Biochemist: A lone tryptophan marks the binding site of this target, a DUF3144 domain-containing protein from the Telluria group.

The target sequence is: MTDKPSAEQQTEDQQFWKFIDAHILLANEQLQNDPARANIAGAALLFAAARFNSYLLAAGSGTREVFASRKEEAAHYLREQFNKMLSDNLDDFDTNFEQHQKGQ

The starting minibinder is: EKEEGETATERAREFFYSFFNFFKILNMVVSLGRELGLDLSDPDFLELDFKALREGDLEGARAAVRELARAKQ

A model of the two together, with the target as the first chain:
Amino acid sequence: MTDKPSAEQQTEDQQFWKFIDAHILLANEQLQNDPARANIAGAALLFAAARFNSYLLAAGSGTREVFASRKEEAAHYLREQFNKMLSDNLDDFDTNFEQHQKGQ
Amino acid sequence: EKEEGETATERAREFFYSFFNFFKILNMVVSLGRELGLDLSDPDFLELDFKALREGDLEGARAAVRELARAKQ
């Protein structure tokens, strides 16, 4: 029984974190340039995520018929994943509130 | 109440593997279906594709696509 990810999975995991860090860095740069635009940066991230993942679904579907057939199940999956990610991050900020305030 | 053995990093890793697997299956079913000459508008293909999405088993889905292709010959 294997308890560890493969070497390929480890490399992909490192890329995942690198991309996350890059996206957050860009959002923070946009916020730092105009702090009154914090809501704009947050809204832009949400829309960009929805649009790019819709593109990925469409690109992987090949035809309109497959895309249409996948759309509701894929949307449900993506919403549930976002819900889990949001809950996990809110819990992290709740648990480590003082640390986040000092570092950010 | 709080789980001590799980970190934000571990939770994000679980999401990544799930998301990666989900799209891997989606892309494989269409790509392999096309390679094997399946009609992507065929209700049997669409039903197979839907089950593949719900079950989350990449190798099971691959075998199912190959089996459907043999049945349509």
């Amino acid at each position: 029984m294997t308890d560890k990810p493969s070497a390929e999975q480890q490399t992909e995991d490192q890329q995942f974190w690198k991309f996350i860090d890059a996206h957050i860095l860009l959002a923070n740069e946009q916020l730092q340039n105009d702090p009154a635009r914090a809501n704009i940066a947050g809204a832009a991230l949400l829309f960009a995520a929805a649009r790019f993942n819709s593109y990925l679904l469409a690109a992987g579907s090949g035809t309109r018929e497959v895309f249409a057939s996948r759309k509701e199940e894929a949307a449900h999956y993506l919403r549930e994943q976002f819900n889990k990610m949001l809950s996990d991050n809110l819990d992290d900020f709740d648990t480590n509130f003082e640390q986040h305030q000092k570092g950010q | 109440e709080k789980e001590e053995g799980e970190t934000a990093t571990e939770r994000a890793r679980e999401f990544f593997y799930s998301f990666f697997n989900f799209f891997k299956i989606l892309n494989m079913v269409v790509s392999l279906g096309r390679e094997l000459g399946l009609d992507l508008s065929d209700p049997d293909f669409l039903e197979l594709d839907f089950k593949a999405l719900r079950e989350g088993d990449l190798e099971g889905a691959r075998a199912a696509v190959r089996e459907l292709a043999r049945a349509k010959q």

Structural biologist: Every structure and outcome here is computed, not measured. Two binder helices lie against a mostly helical surface. Each mutant is compared with the template, the best design so far.

Biochemist: Is F19I, in the binder's first helix, tighter or looser than the start?

Structural biologist: Tighter, by prediction, so it becomes the template. Phenylalanine touches target N53, Y77 and L78, whereas the smaller isoleucine rests against Q81. Binder F15 also shifts, from target F16 and Q81 to K84, so the cause is hard to isolate.

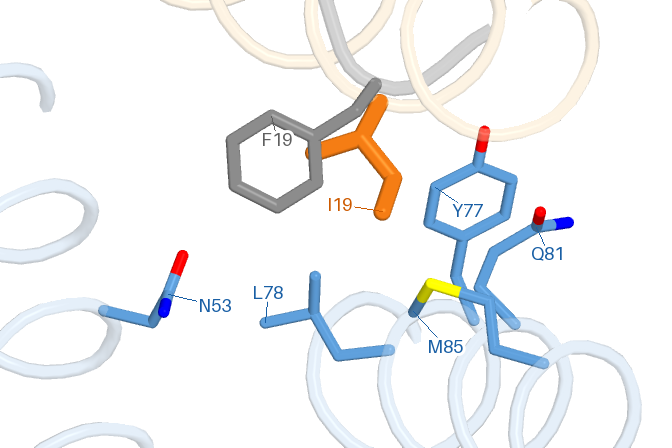
F19I, with the old side chain gray, the new one orange, and target N53, Y77, L78, Q81 and M85 blue. Throughout, dashed lines are the polar contacts of just the one model drawn; only those that persist from model to model count as bonds in the text.

Biochemist: Does F50K, in the second helix, improve, impair or maintain binding?

Structural biologist: It likely improves binding in the model, and is kept. The ring lies against target E73, while lysine meets S69. A positive side chain may suit this polar, acidic patch, although no salt bridge appears.

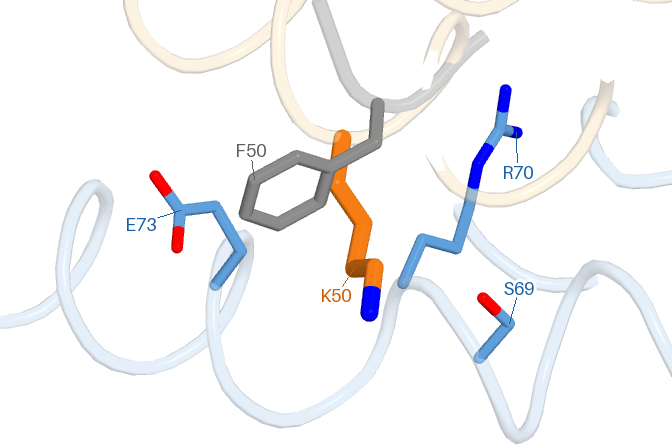
F50K beside target S69, R70 and E73.

Biochemist: How does R34S stack up against the template?

Structural biologist: Roughly level in predicted binding, so the template stands. Late in the first helix, arginine hydrogen-bonds to the backbone of target G62. Serine makes no lasting contact, suggesting that bond is dispensable.

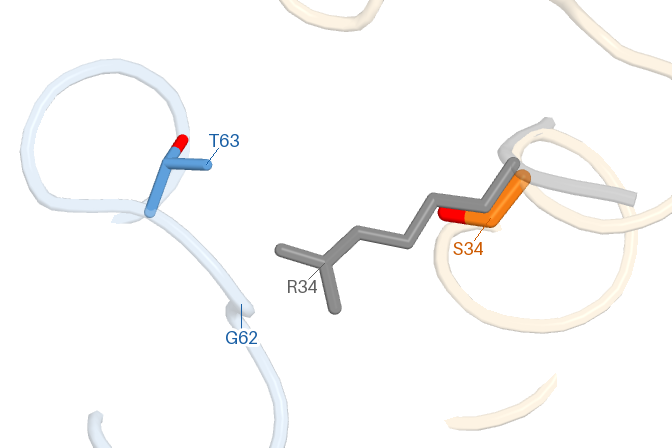
R34S near target G62 and T63.

Biochemist: Is F20Y tighter or looser?

Structural biologist: Neither; computed affinity about matches the template, which keeps F20. Both rings reach from the first helix to target E12. Tyrosine adds a hydrogen bond there, perhaps only replacing bonds to water.

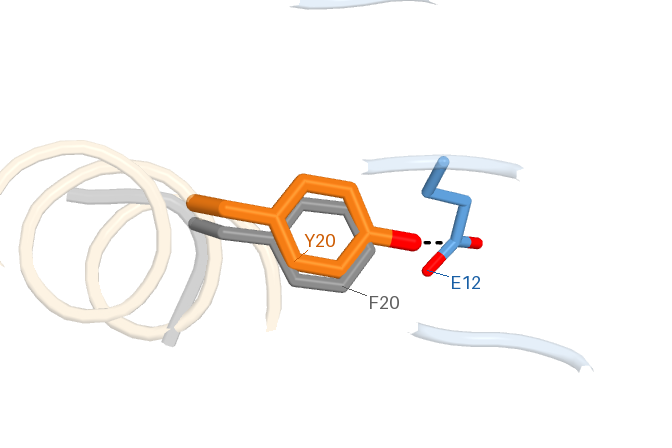
F20Y beside target E12.

Biochemist: What do F15R and K50R together do to binding?

Structural biologist: They are predicted to improve it, and both carry forward. In the first helix, R15 keeps target M85, trades Q81 for K84, and forms a salt bridge with D88 that phenylalanine cannot. Binder R50 adds a hydrogen bond to target S69 and reaches E73. Both put positive charge near acids, but neither earns separate credit.

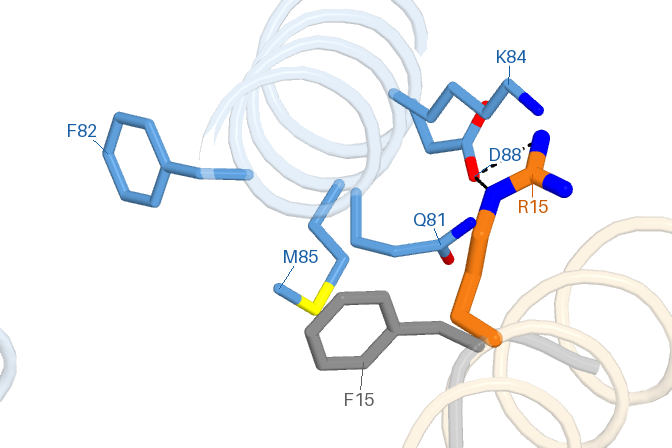
F15R among target Q81, F82, K84, M85 and D88.

Biochemist: Where does R34E stand?

Structural biologist: About level in the predictions, and it is not adopted. Glutamate loses the contact with target G62, as serine does. Even reversing the charge seems to matter little here.

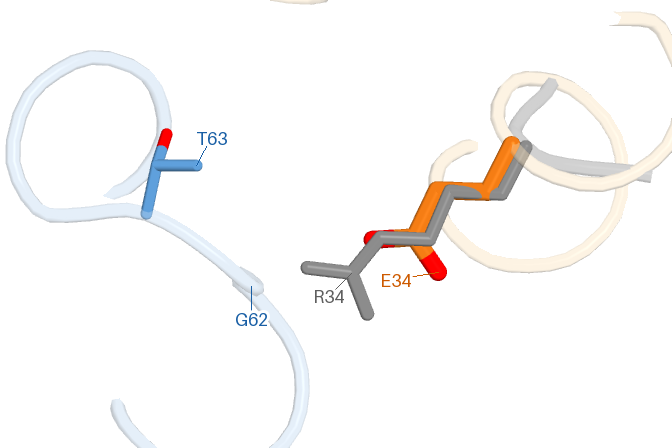
R34E near target G62 and T63.

Biochemist: Is the mutant with Y17K, I19H and R50Y tighter or looser?

Structural biologist: Far looser, as modelled, so the template stays. In the first helix, K17 loses tyrosine's hydrogen bond to the target Q9 backbone. H19 exchanges target Y77, Q81 and M85 for a hydrogen bond to N53, and Y50 keeps target E73 but loses S69. Placing polar histidine among hydrophobic residues may be costly, though any of the three could contribute.

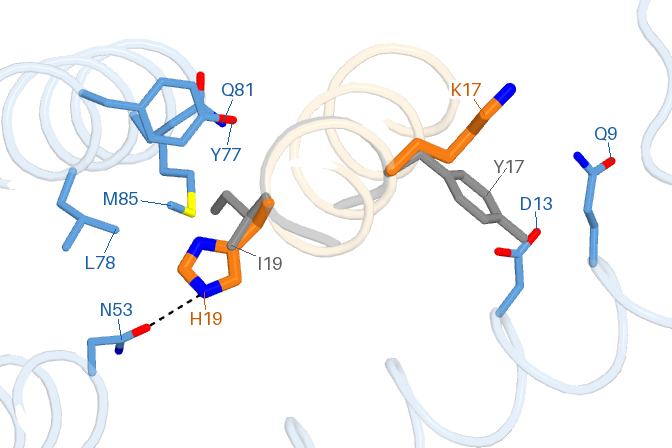
I19H and Y17K with target Q9, N53, Y77, Q81 and M85.

Biochemist: What is your estimate for S41F, in the loop between the binder's helices?

Structural biologist: It is expected to impair binding, and is dropped. Serine only grazes target E65, while phenylalanine presses against it, possibly shielding the carboxylate from water without offering a polar partner.

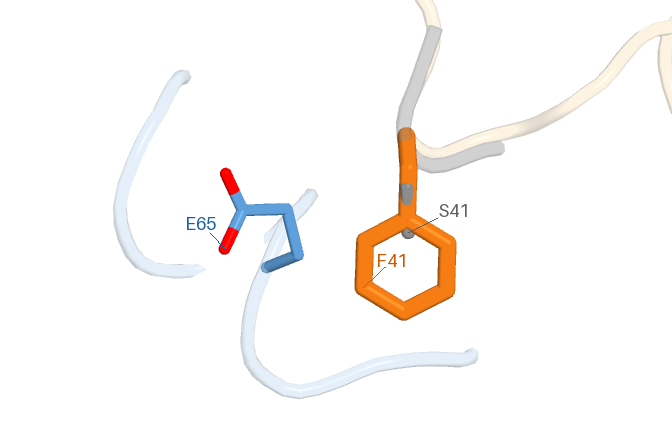
S41F beside target E65.

Biochemist: How does L53Y, in the second helix, compare?

Structural biologist: Behind the template in predicted binding, so leucine remains. Tyrosine keeps target R70 and adds E73, but binder L26 loses target L57 and G60, and binder I19 loses its backbone bond to Y77. The larger ring may unsettle the neighboring helix.

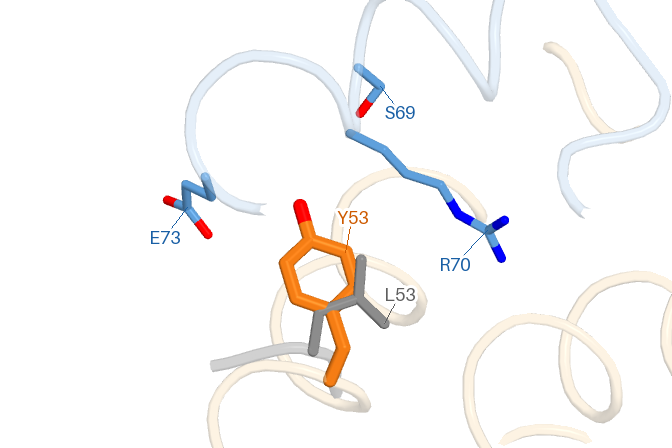
L53Y near target S69, R70 and E73.

Biochemist: Tighter or looser with L26V, in the first helix?

Structural biologist: Predicted tighter, and it joins the template. Valine preserves leucine's contacts with target L57, G60 and R70. Binder F22, F23 and D49 gain contacts with target L78, N53 and R70 respectively, although I19 loses its bond to target Y77. A shorter side chain may let its neighbors settle closer.

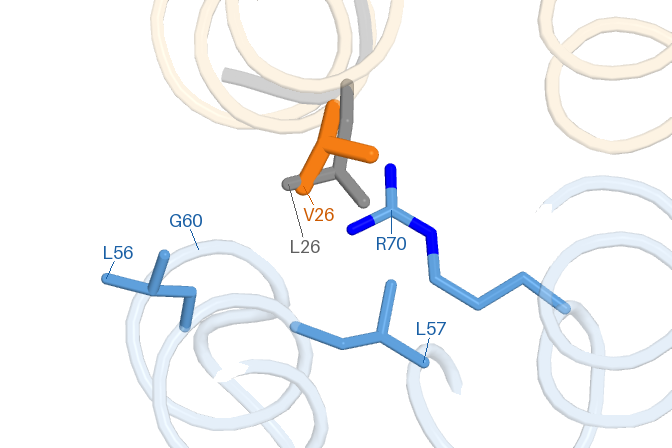
L26V among target L56, L57, G60 and R70.

Biochemist: Do F16W, F22L and L46K improve, impair or maintain binding?

Structural biologist: They likely impair it, by computation, and none is kept. In the first helix, W16 adds a hydrogen bond to target D13, while L22 loses target A74. In the second, K46 gives up target V66 and forms a salt bridge with E65. The new polar bonds may not repay the lost hydrophobic packing.

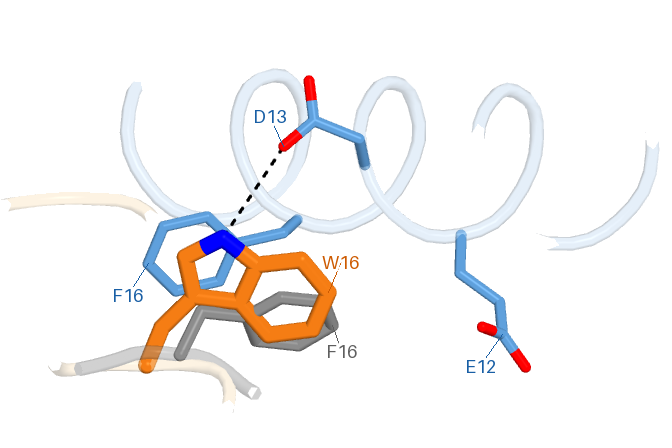
Binder F16W beside target E12, D13 and F16.

Biochemist: How do E1H, E3G and E4M, in the binder's N-terminal tail, stack up?

Structural biologist: Ahead in the predictions, and all three carry forward. None of the glutamates holds the target steadily. Now H1 and M4 lie against the target's tryptophan, W17, with H1 also hydrogen-bonding to target D21. The backbones of binder G3 and G5 bond to target H100 and D92 respectively. Covering the tryptophan and removing negative charge near aspartates could both help.

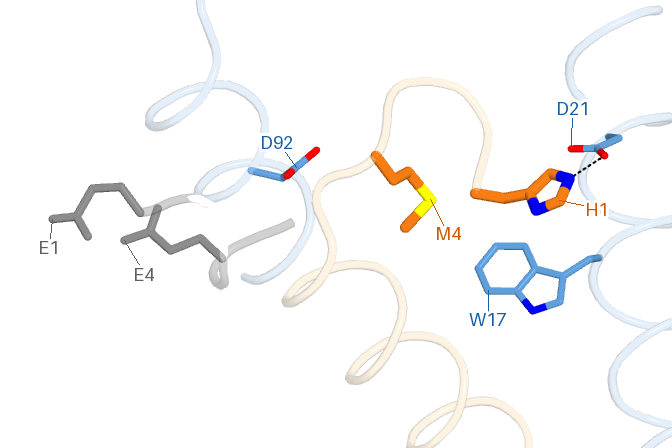
E4M and E1H near target W17, D21 and D92, with the old binder laid onto the new pose.

Biochemist: Is R15Y tighter or looser?

Structural biologist: Neither; modelled affinity is similar, and arginine stays. Tyrosine retains target K84 and M85 and replaces the D88 salt bridge with a hydrogen bond. A large side chain with a donor at its tip seems sufficient.

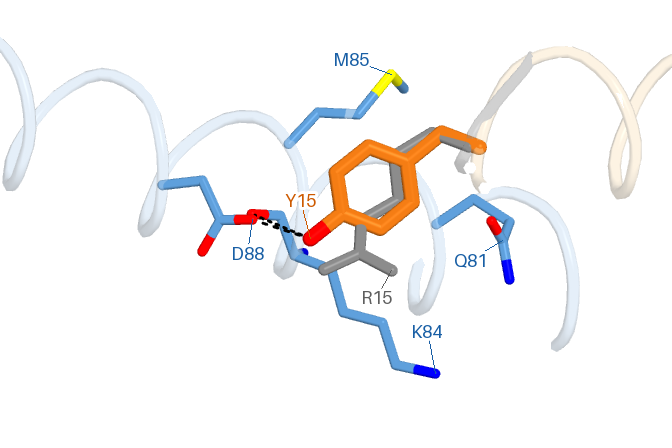
R15Y among target Q81, K84, M85 and D88.

Biochemist: What would you expect from E14M, F16Y and L46A?

Structural biologist: Impaired binding is predicted, so the template is unchanged. Position 14, in the first helix, has no steady contact either way, and Y16 keeps target E12 and F16. A46 loses target E65 and V66 and only brushes S69, while binder Y17 and R34 lose hydrogen bonds. Trimming the leucine is a plausible cause, but is not isolated.

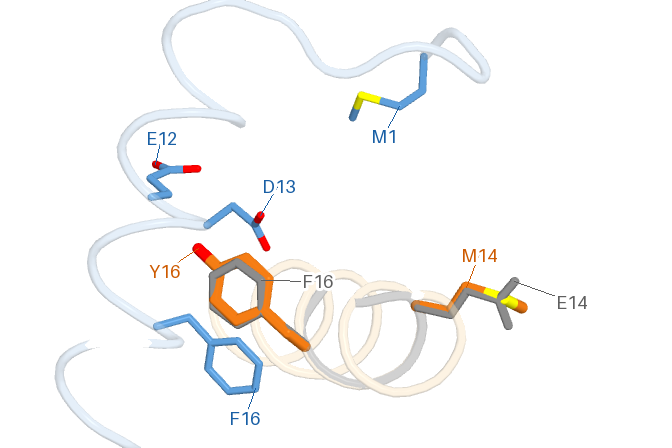
Binder F16Y and E14M with target E12, D13 and F16.

Biochemist: Where does the mutant with R50H and R54T fall?

Structural biologist: Behind, as computed, so both second-helix arginines stay. H50 touches target E73 but loses S69, and T54 offers E73 a hydrogen bond in place of a salt bridge. That fits a preference for positive charge here.

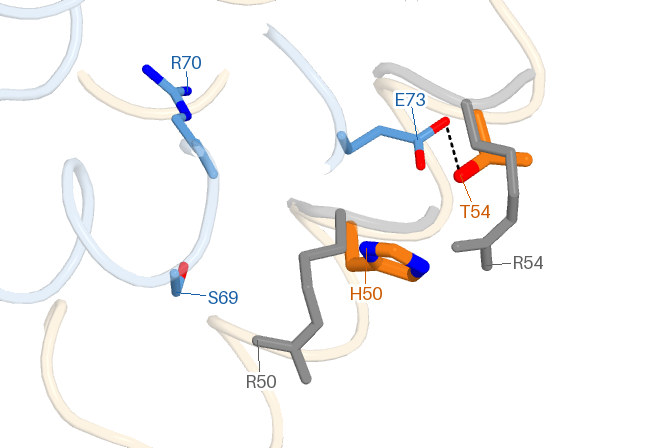
R50H and R54T beside target S69, R70 and E73.

Biochemist: Is the combination of M4L, F16L and I19F tighter or looser?

Structural biologist: Neither; predicted affinity is about the same, and the template holds. L4 lets go of target W17, and L16 keeps target F16 but loses E12. F19 trades target M85 for L78, which binder F22 and F23 both lose. The contacts don't explain the tie, and isoleucine's earlier advantage may depend on its neighbors.

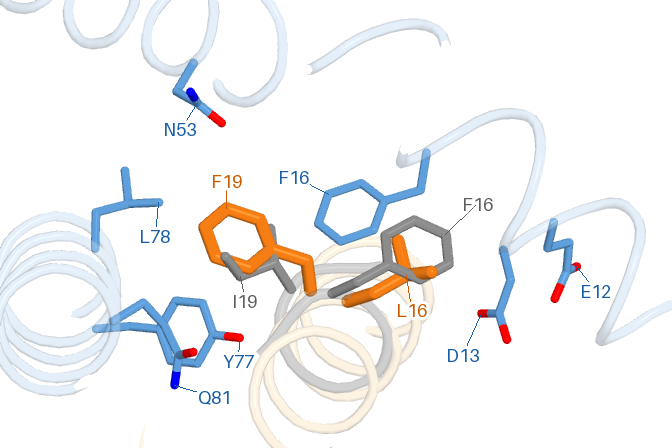
Binder I19F and F16L with target E12, F16, Y77, L78 and Q81.

Biochemist: Which design is best overall?

Structural biologist: The one carrying E1H, E3G, E4M, F15R, I19 in place of phenylalanine, L26V and F50R. Its predicted binding is far better than the start's, with a confidently modelled interface.

Its sequence is: HKGMGETATERARERFYSIFNFFKIVNMVVSLGRELGLDLSDPDFLELDRKALREGDLEGARAAVRELARAKQ

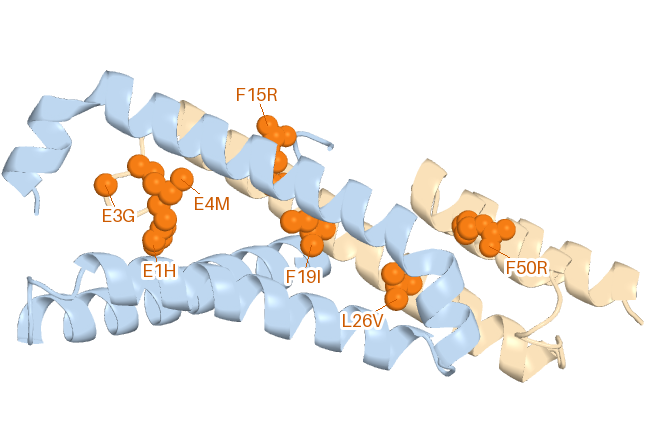
The final complex, with the target pale blue, the binder pale orange, and side chains that differ from the start as orange spheres.

Biochemist: What does this target want from a binder?

Structural biologist: The predictions favor a hydrophobic face on the first helix, with rings at binder positions 16, 22 and 23, compact valine at 26 and, depending on context, isoleucine at 19. Around it, they favor arginine or tyrosine at 15 for target D88, leucine at 46 for target V66, positive side chains at 50 and 54 for target E73, and a less acidic tail covering target W17. Several of these preferences rest on grouped substitutions, and F23 on contacts alone.

Binder position 34 tolerates change, and 20 accepts phenylalanine or tyrosine. The predictions argue against bulky rings at 41 and 53 and, less directly, against trading hydrophobic packing for polar bonds at 19 or 46.